# Mutations in a nanobody directed at a GIY-YIG domain protein

Target, a GIY-YIG domain-containing protein from Alphaproteobacteria: MSGQTAFWFKLVVPEGIDLSRPGIYQWTIEGVGTYIGQSRNLRSRLREYDNNVRKLAAGLPYRKSKPYAFRAVHRELHAAKSSGAEITVTILENCGLKELNARERFWIAARATLNGPHTAR

Starting binder, a 124-residue nanobody: QVQLVESGGSLVQPGGSLRLSCAASGRTLFNMALGWFRQAPGKEREFVAAIDVAVNYTNYADSAKGRFTLSRDNTKNTVYLQMNSLKPDDTAVYYCAASKGGFFGSRARLYDYWGQGTQVTVSS

Predicted complex (target, then binder):
Amino acid sequence: MSGQTAFWFKLVVPEGIDLSRPGIYQWTIEGVGTYIGQSRNLRSRLREYDNNVRKLAAGLPYRKSKPYAFRAVHRELHAAKSSGAEITVTILENCGLKELNARERFWIAARATLNGPHTAR
Amino acid sequence: QVQLVESGGSLVQPGGSLRLSCAASGRTLFNMALGWFRQAPGKEREFVAAIDVAVNYTNYADSAKGRFTLSRDNTKNTVYLQMNSLKPDDTAVYYCAASKGGFFGSRARLYDYWGQGTQVTVSS
Repeated sequence: MSGQTAFWFKLVVPEGIDLSRPGIYQWTIEGVGTYIGQSRNLRSRLREYDNNVRKLAAGLPYRKSKPYAFRAVHRELHAAKSSGAEITVTILENCGLKELNARERFWIAARATLNGPHTAR
Repeated sequence: QVQLVESGGSLVQPGGSLRLSCAASGRTLFNMALGWFRQAPGKEREFVAAIDVAVNYTNYADSAKGRFTLSRDNTKNTVYLQMNSLKPDDTAVYYCAASKGGFFGSRARLYDYWGQGTQVTVSS
């Protein structure tokens, strides 16, 4: 079951984005809202989202050592996917490792409706 | 609050061109997504094109690909729809719509704000 299959979500990669680099991304979940995240490696993060929602759908654990530690965003994505909602991830920008937190804060303020202090639980 | 005003709708002959504008007030479009929809008499509203303004990423309905082009002018807080090779089937009221959370897609319910529309008529 290699990771060569297409993602279950729509992926928007604007011109000039390099998925092997750090960056900021936005989930857009029809009928639910928007979630902003960051990663040191966008491609790896996208594969993590793909894999974790597939695990949730299959009733599989998050990880052997942390079987119930799916993040709130994973659970929101799984619920939305199960209901047939349109789900898209857009890469907003590449940025340097030192700028990730600041750029994430900027985009959360500009667009987020799902980010908050309690989303991790 | 965002107010959207479409302009540029006109009567043109088949094969002609028009440029529609969607100007926003009350809030910058920079962090938003904007969609164009159209509705012909007796038909349901249909998606034409959308742009995620911050990243200048565009998506077009099949009927618009190759003929219509979206662009932005952030200094005027305006998005443009350039329509070339117009056909009678393009006759409709054209609406712009904006999403405050940057929702980008073809479904009208993704958009929070709507303009009042501009009439495009393609007839000989």

The site comprised target strands (Val12, Gln26, Thr28, Thr34, Thr90 to Leu92), a helical stretch (Phe106, Trp107, Ala110, Arg111) and loops (Pro14, Glu30, Gly31, Ala112, Thr113). The binder faced it with its three variable loops, CDR1 to CDR3. Numbering is sequential along each chain, not by an antibody scheme. All structures, and all gains, losses and ties in binding, were computed rather than measured.

## Trial 1: tyrosine 57 to arginine

Binder Tyr57, in CDR2, rested against target Val12. After its mutation to arginine, predicted binding was much weaker than for the starting design, which remained the current lead. No reliable complex emerged. A charged side chain probably suited this nonpolar contact poorly.

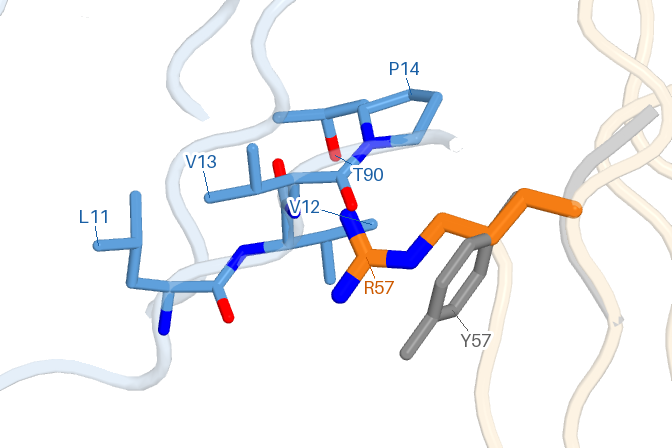
Tyrosine 57 to arginine, overlaid on the earlier pose near target Val12 and Pro14 (old side chain gray, new orange, target blue). Throughout, dashed lines are the polar contacts of just the one model drawn; the text follows the consensus of the predictions, so the two can differ.

## Trial 2: arginine 27 to proline, aspartate 52 to histidine, arginine 107 to tyrosine

Binder Arg27 (CDR1) grazed target Ala110, while binder Asp52 (CDR2) and Arg107 (CDR3) formed salt bridges with target Arg111 and Glu30, respectively. On evaluation, the variant was predicted to bind far more weakly than the current lead. Its placement was uncertain. Losing the charge pairs was a plausible cause, though no mutation was isolated.

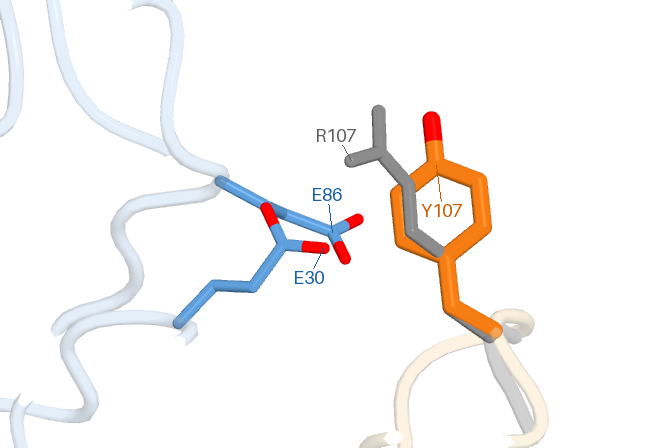
Arginine 107 to tyrosine, overlaid on the earlier pose near target Glu30 and Glu86.

## Trial 3: valine 55 to tyrosine

Binder Val55, in CDR2, lay against target Pro14 and Leu92. For tyrosine here, the computed verdict was strongly unfavorable. The variant found no dependable orientation, perhaps because the ring needed more room than this nonpolar patch offered.

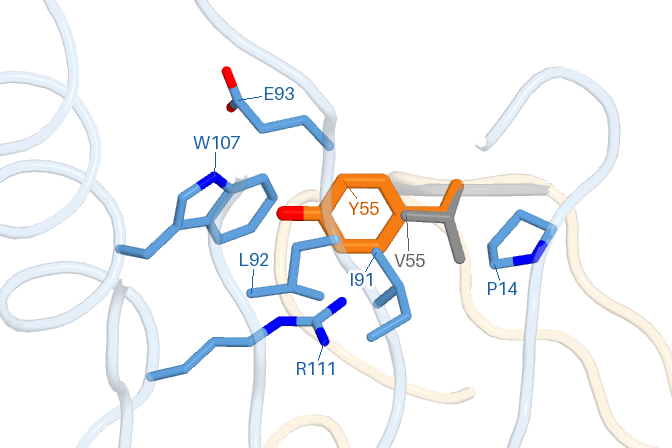
Valine 55 to tyrosine, overlaid on the earlier pose near target Pro14, Leu92 and Trp107.

## Trial 4: valine 55 to methionine

The same binder valine, beside target Pro14 and Leu92, became methionine. This mutation was expected to weaken binding greatly, and the complex was poorly defined. Since methionine is nonpolar and flexible, the result suggested that valine's compact shape mattered as well as its hydrophobicity.

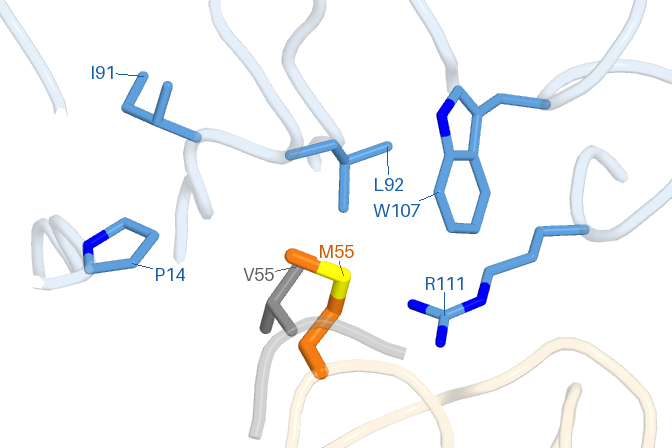
Valine 55 to methionine, with target Pro14, Leu92 and Trp107.

## Trial 5: asparagine 31 to isoleucine, glycine 102 to leucine, phenylalanine 104 to leucine

Binder Asn31 (CDR1) touched target Ala110 and made a backbone hydrogen bond to target Arg111. In CDR3, Gly102 skimmed target Gln26, Thr28 and Arg111, and Phe104 skimmed Thr28. In the model, the variant engaged the target far less strongly than the current lead did. No trustworthy arrangement resulted. Crowding at position 102 was one possible cause.

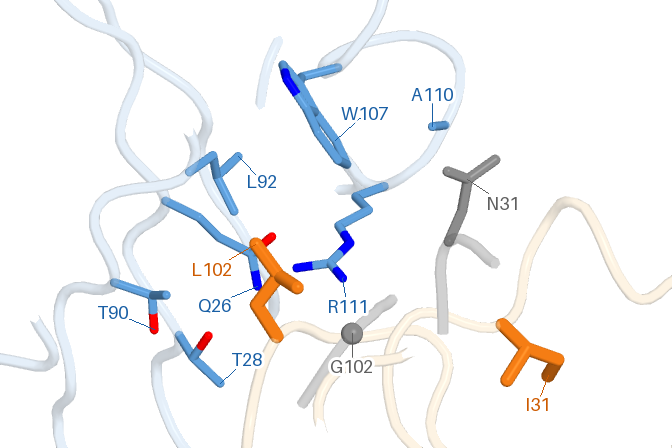
Glycine 102 to leucine and asparagine 31 to isoleucine, overlaid on the earlier pose near target Gln26, Thr28, Ala110 and Arg111.

## Trial 6: arginine 109 to histidine

Binder Arg109, in CDR3, formed a salt bridge with target Glu30. Histidine here appeared neutral for predicted binding and was not adopted. His109 only brushed Glu30, so this bridge seemed dispensable, possibly because binder Arg107 could pair with the same glutamate.

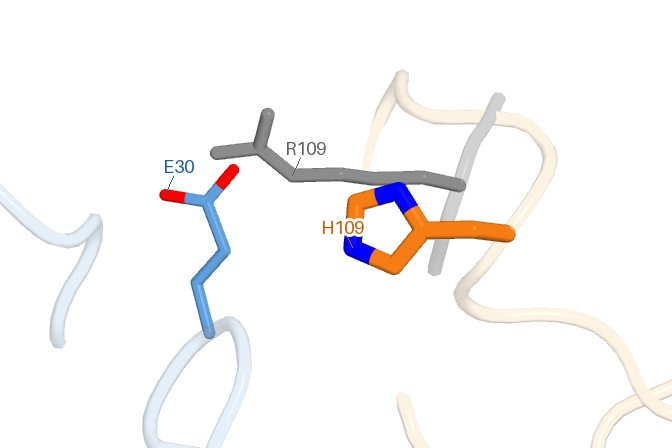
Arginine 109 to histidine, with target Glu30.

## Trial 7: asparagine 31 to isoleucine, valine 55 to isoleucine, glycine 102 to leucine

Binder Asn31 met target Ala110 and Arg111, Val55 met target Pro14 and Leu92, and Gly102 lay lightly against target Gln26, Thr28 and Arg111. After these mutations, the binder was predicted to hold much more loosely, with no reliable placement. The mutations shared with trial 5 may have been responsible, as may the added bulk at position 55.

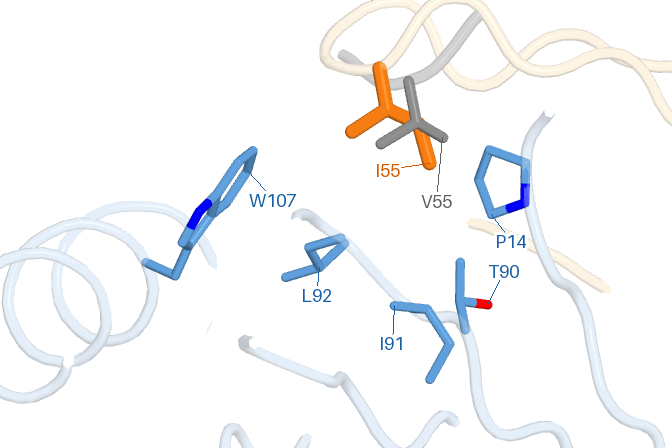
Valine 55 to isoleucine, with target Pro14, Leu92 and Trp107.

## Trial 8: aspartate 52 to asparagine

Binder Asp52 paired with Arg111 of the target helix. The asparagine variant was computed to bind far more weakly than the current lead, and it did not dock convincingly. Asparagine keeps aspartate's size but lacks its charge, which pointed to the salt bridge as an anchor.

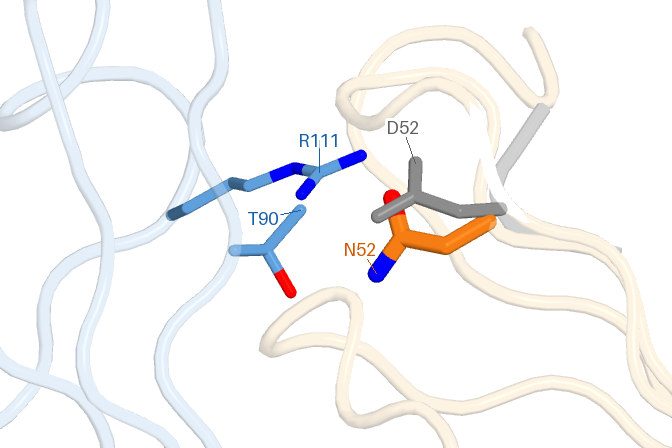
Aspartate 52 to asparagine, overlaid on the earlier pose near target Thr90 and Arg111.

## Trial 9: glycine 102 to aspartate, phenylalanine 103 to tyrosine, leucine 110 to isoleucine

In CDR3, binder Gly102 skimmed target Gln26, Thr28 and Arg111, Phe103 covered target Thr28, Gly33 and Thr34, and Leu110 grazed target Glu30 and Glu86. The predicted verdict was strongly unfavorable, and the binding geometry was unresolved. Replacing the glycine may have distorted the loop, but the other mutations could not be excluded.

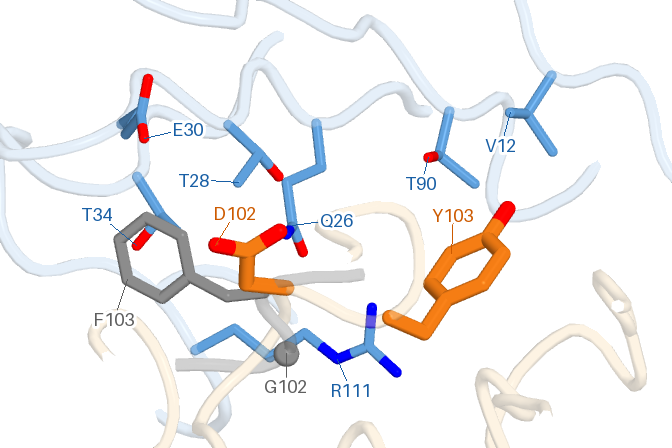
Phenylalanine 103 to tyrosine and glycine 102 to aspartate, overlaid on the earlier pose near target Gln26, Thr28 and Thr34.

## Trial 10: asparagine 31 to threonine

Binder Asn31 leaned on target Ala110, with a backbone hydrogen bond to target Arg111. Threonine was expected to improve binding, and this variant became the current lead. Thr31 kept those contacts. Elsewhere, binder Gly101 gained a backbone hydrogen bond to target Thr34, and binder Phe103 stopped resting on Thr34. The compact threonine may have seated the binder better, although its own contacts did not explain the gain.

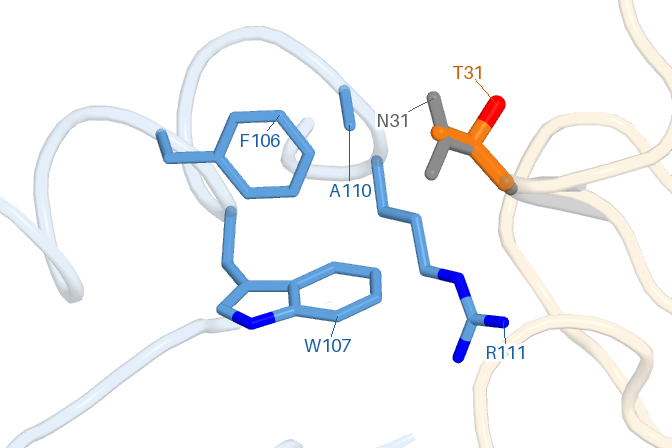
Asparagine 31 to threonine, with target Phe106, Trp107, Ala110 and Arg111.

## Trial 11: phenylalanine 30 to tryptophan

Binder Phe30, in CDR1, had no persistent contact with the target. The tryptophan variant was modelled to engage about as strongly as the current lead and was not kept. Trp30 reached target Phe106, but this aromatic contact, perhaps too peripheral, brought no evident benefit.

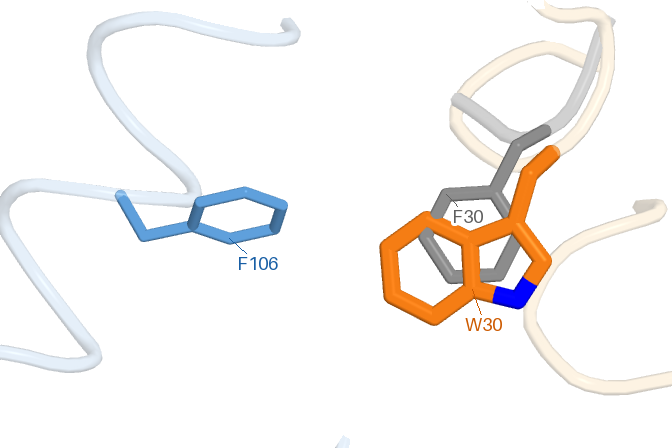
Phenylalanine 30 to tryptophan, with target Phe106.

## Trial 12: glycine 102 to proline

Binder Gly102 made only glancing contact with target Gln26, Thr28 and Arg111. Proline here appeared to hurt predicted binding severely, leaving no credible complex. As with leucine and aspartate, the loop may have needed glycine's backbone freedom or lacked room for a side chain.

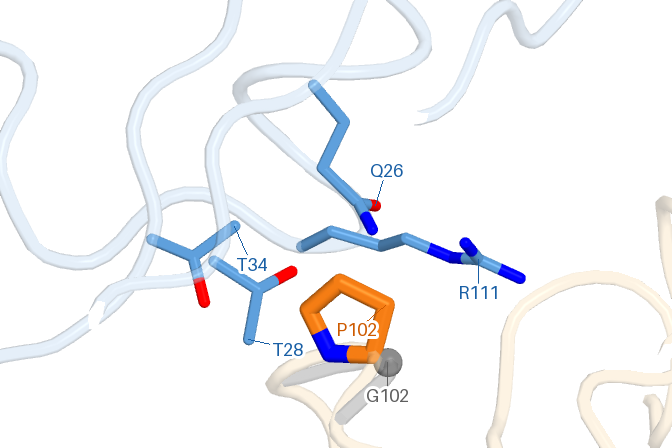
Glycine 102 to proline, with target Gln26, Thr28, Thr34 and Arg111.

## Trial 13: valine 55 to phenylalanine, lysine 100 to alanine, glycine 101 to alanine

Binder Val55 sat on target Pro14 and Leu92. In CDR3, Lys100 brushed target Ala110 and Arg111, and the Gly101 backbone hydrogen-bonded to target Thr34. After these mutations, predicted binding was much looser and the placement uncertain. Given trials 3 and 4, the larger residue at position 55 was the likeliest cause, though it was not tested alone.

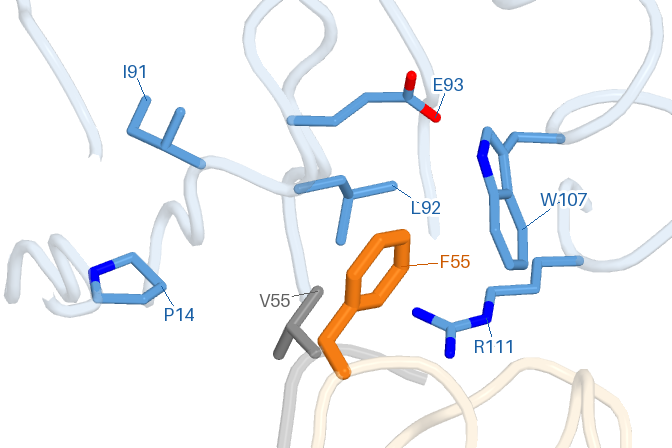
Valine 55 to phenylalanine, with target Pro14, Leu92 and Trp107.

## Trial 14: tyrosine 57 to valine, glycine 101 to leucine, leucine 110 to tyrosine

In the current lead, binder Tyr57 touched target Val12 and Pro14, the Gly101 backbone bonded to target Thr34, and Leu110 lay against target Glu30. On evaluation, the variant was predicted to bind more strongly, and all three mutations were carried forward.

Val57 preserved the nonpolar contact with Val12 and Pro14. Leu101 made a backbone hydrogen bond to target Gln26 and nestled against target Thr34, Arg111 and Thr113. Tyr110 lay across target Glu30 and Gly31 and hydrogen-bonded to the Gly31 backbone. Meanwhile, binder Phe103 left target Ile29 and Gly33, and binder Arg109 lost its salt bridge. The added packing probably outweighed these losses, but no single mutation could be credited.

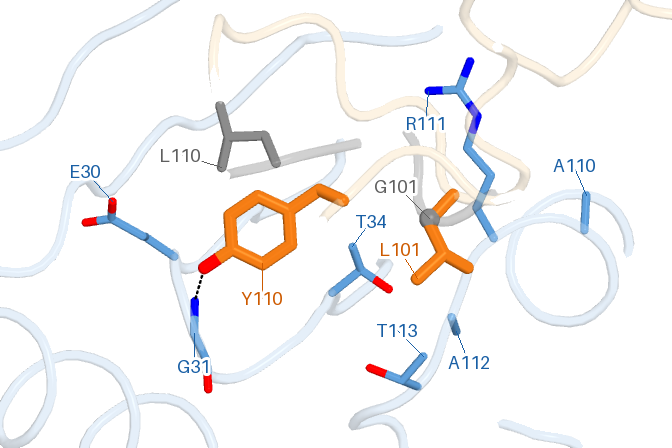
Glycine 101 to leucine and leucine 110 to tyrosine, with target Glu30, Gly31, Thr34, Arg111 and Thr113.

## Trial 15: tyrosine 110 to phenylalanine

Binder Tyr110 covered target Glu30 and Gly31 and hydrogen-bonded to the latter's backbone. For phenylalanine, the computed verdict was neutral, and tyrosine was retained. Phe110 kept the packing without the hydrogen bond, suggesting that the hydroxyl contributed little.

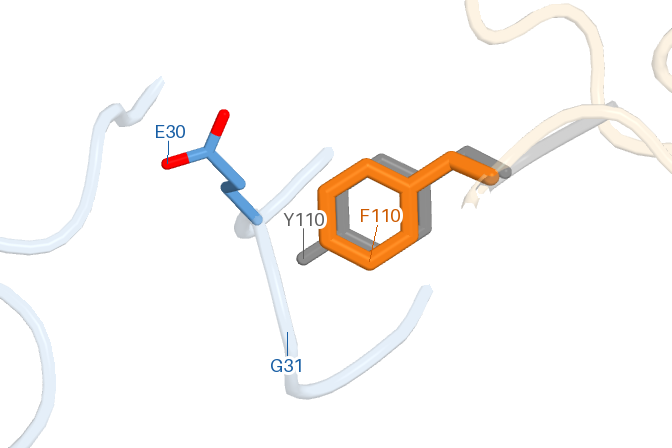
Tyrosine 110 to phenylalanine, with target Glu30 and Gly31.

## Trial 16: phenylalanine 104 to tryptophan, arginine 107 to tryptophan, arginine 109 to isoleucine

Binder Arg107 formed a salt bridge with target Glu30, whereas binder Phe104 and Arg109 no longer made lasting contact. These mutations were expected to weaken binding greatly. Binder Trp104 reached target Val12, Trp107 rested on Glu30 without a charge pair, and Ile109 stayed clear. Binder Tyr110 also lost its packing on target Glu30 and Gly31. The weakened hold on this loop probably outweighed the new ring contacts.

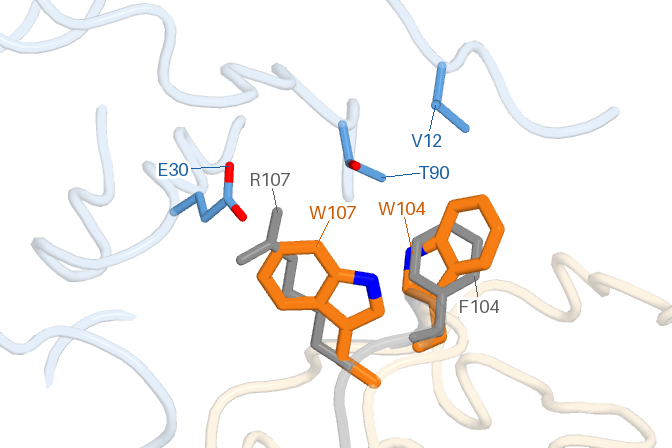
Arginine 107 to tryptophan and phenylalanine 104 to tryptophan, with target Val12, Glu30 and Thr90.

## Trial 17: threonine 31 to isoleucine, valine 55 to isoleucine, tyrosine 110 to threonine

Binder Thr31 contacted target Phe106, Trp107, Ala110 and Arg111, Val55 met target Pro14 and Leu92, and Tyr110 covered target Glu30 and Gly31. The variant was predicted to engage far less strongly than the current lead did, and it had no well-defined bound position. Extra bulk at positions 31 and 55 or loss of the ring at 110 could each have contributed.

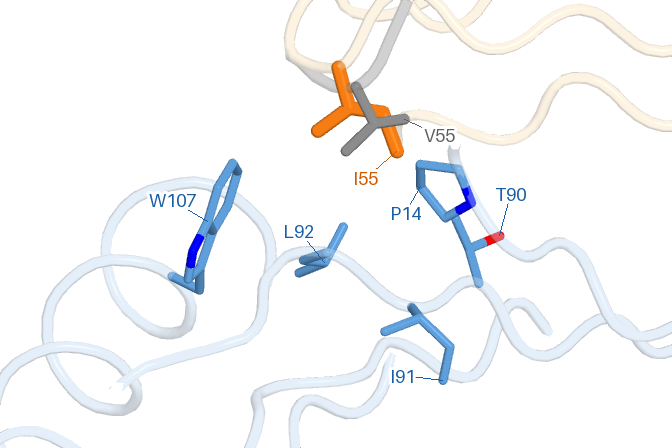
Valine 55 to isoleucine, with target Pro14, Leu92 and Trp107.

## The resulting design and the target's preferences

The best design was that of trial 14, carrying Thr31, Val57, Leu101 and Tyr110. Its interface was modelled with confidence, and it was predicted to bind far better than the starting nanobody.

Final sequence: QVQLVESGGSLVQPGGSLRLSCAASGRTLFTMALGWFRQAPGKEREFVAAIDVAVNVTNYADSAKGRFTLSRDNTKNTVYLQMNSLKPDDTAVYYCAASKLGFFGSRARYYDYWGQGTQVTVSS

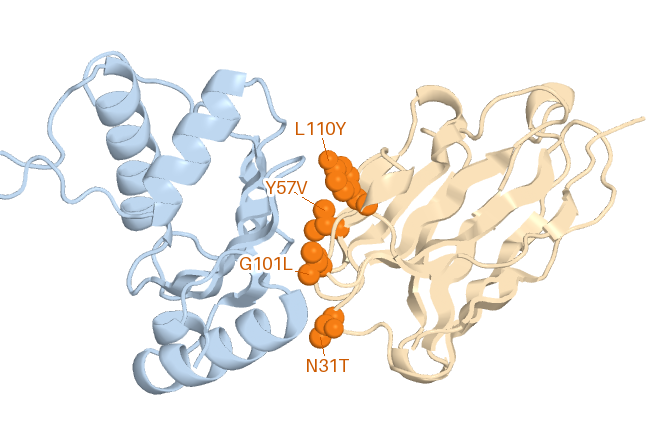
The final complex, with the target pale blue, the binder pale orange and the side chains that differ from the start as orange spheres.

The predictions favored a negative charge at binder position 52 opposite target Arg111 and, less certainly, a positive charge at 107 opposite target Glu30. Along the target helix, they favored threonine at binder position 31, with binder Ala54 against target Trp107. The nonpolar patch of target Val12, Pro14 and Leu92 suited valine at binder positions 55 and 57. In CDR3, leucine at 101 fitted against target Thr34, Arg111 and Thr113, and an aromatic ring at 110, with or without a hydroxyl, covered target Glu30 and Gly31. Support for Val57, Leu101 and the ring at 110 came from their joint introduction.

The predictions disfavored neutralizing binder Asp52, enlarging Val55, placing arginine at 57 and replacing Gly102. Isoleucine at 31 also fared poorly, though only in combinations. A larger ring at binder position 30 and the salt bridge from position 109 made little predicted difference.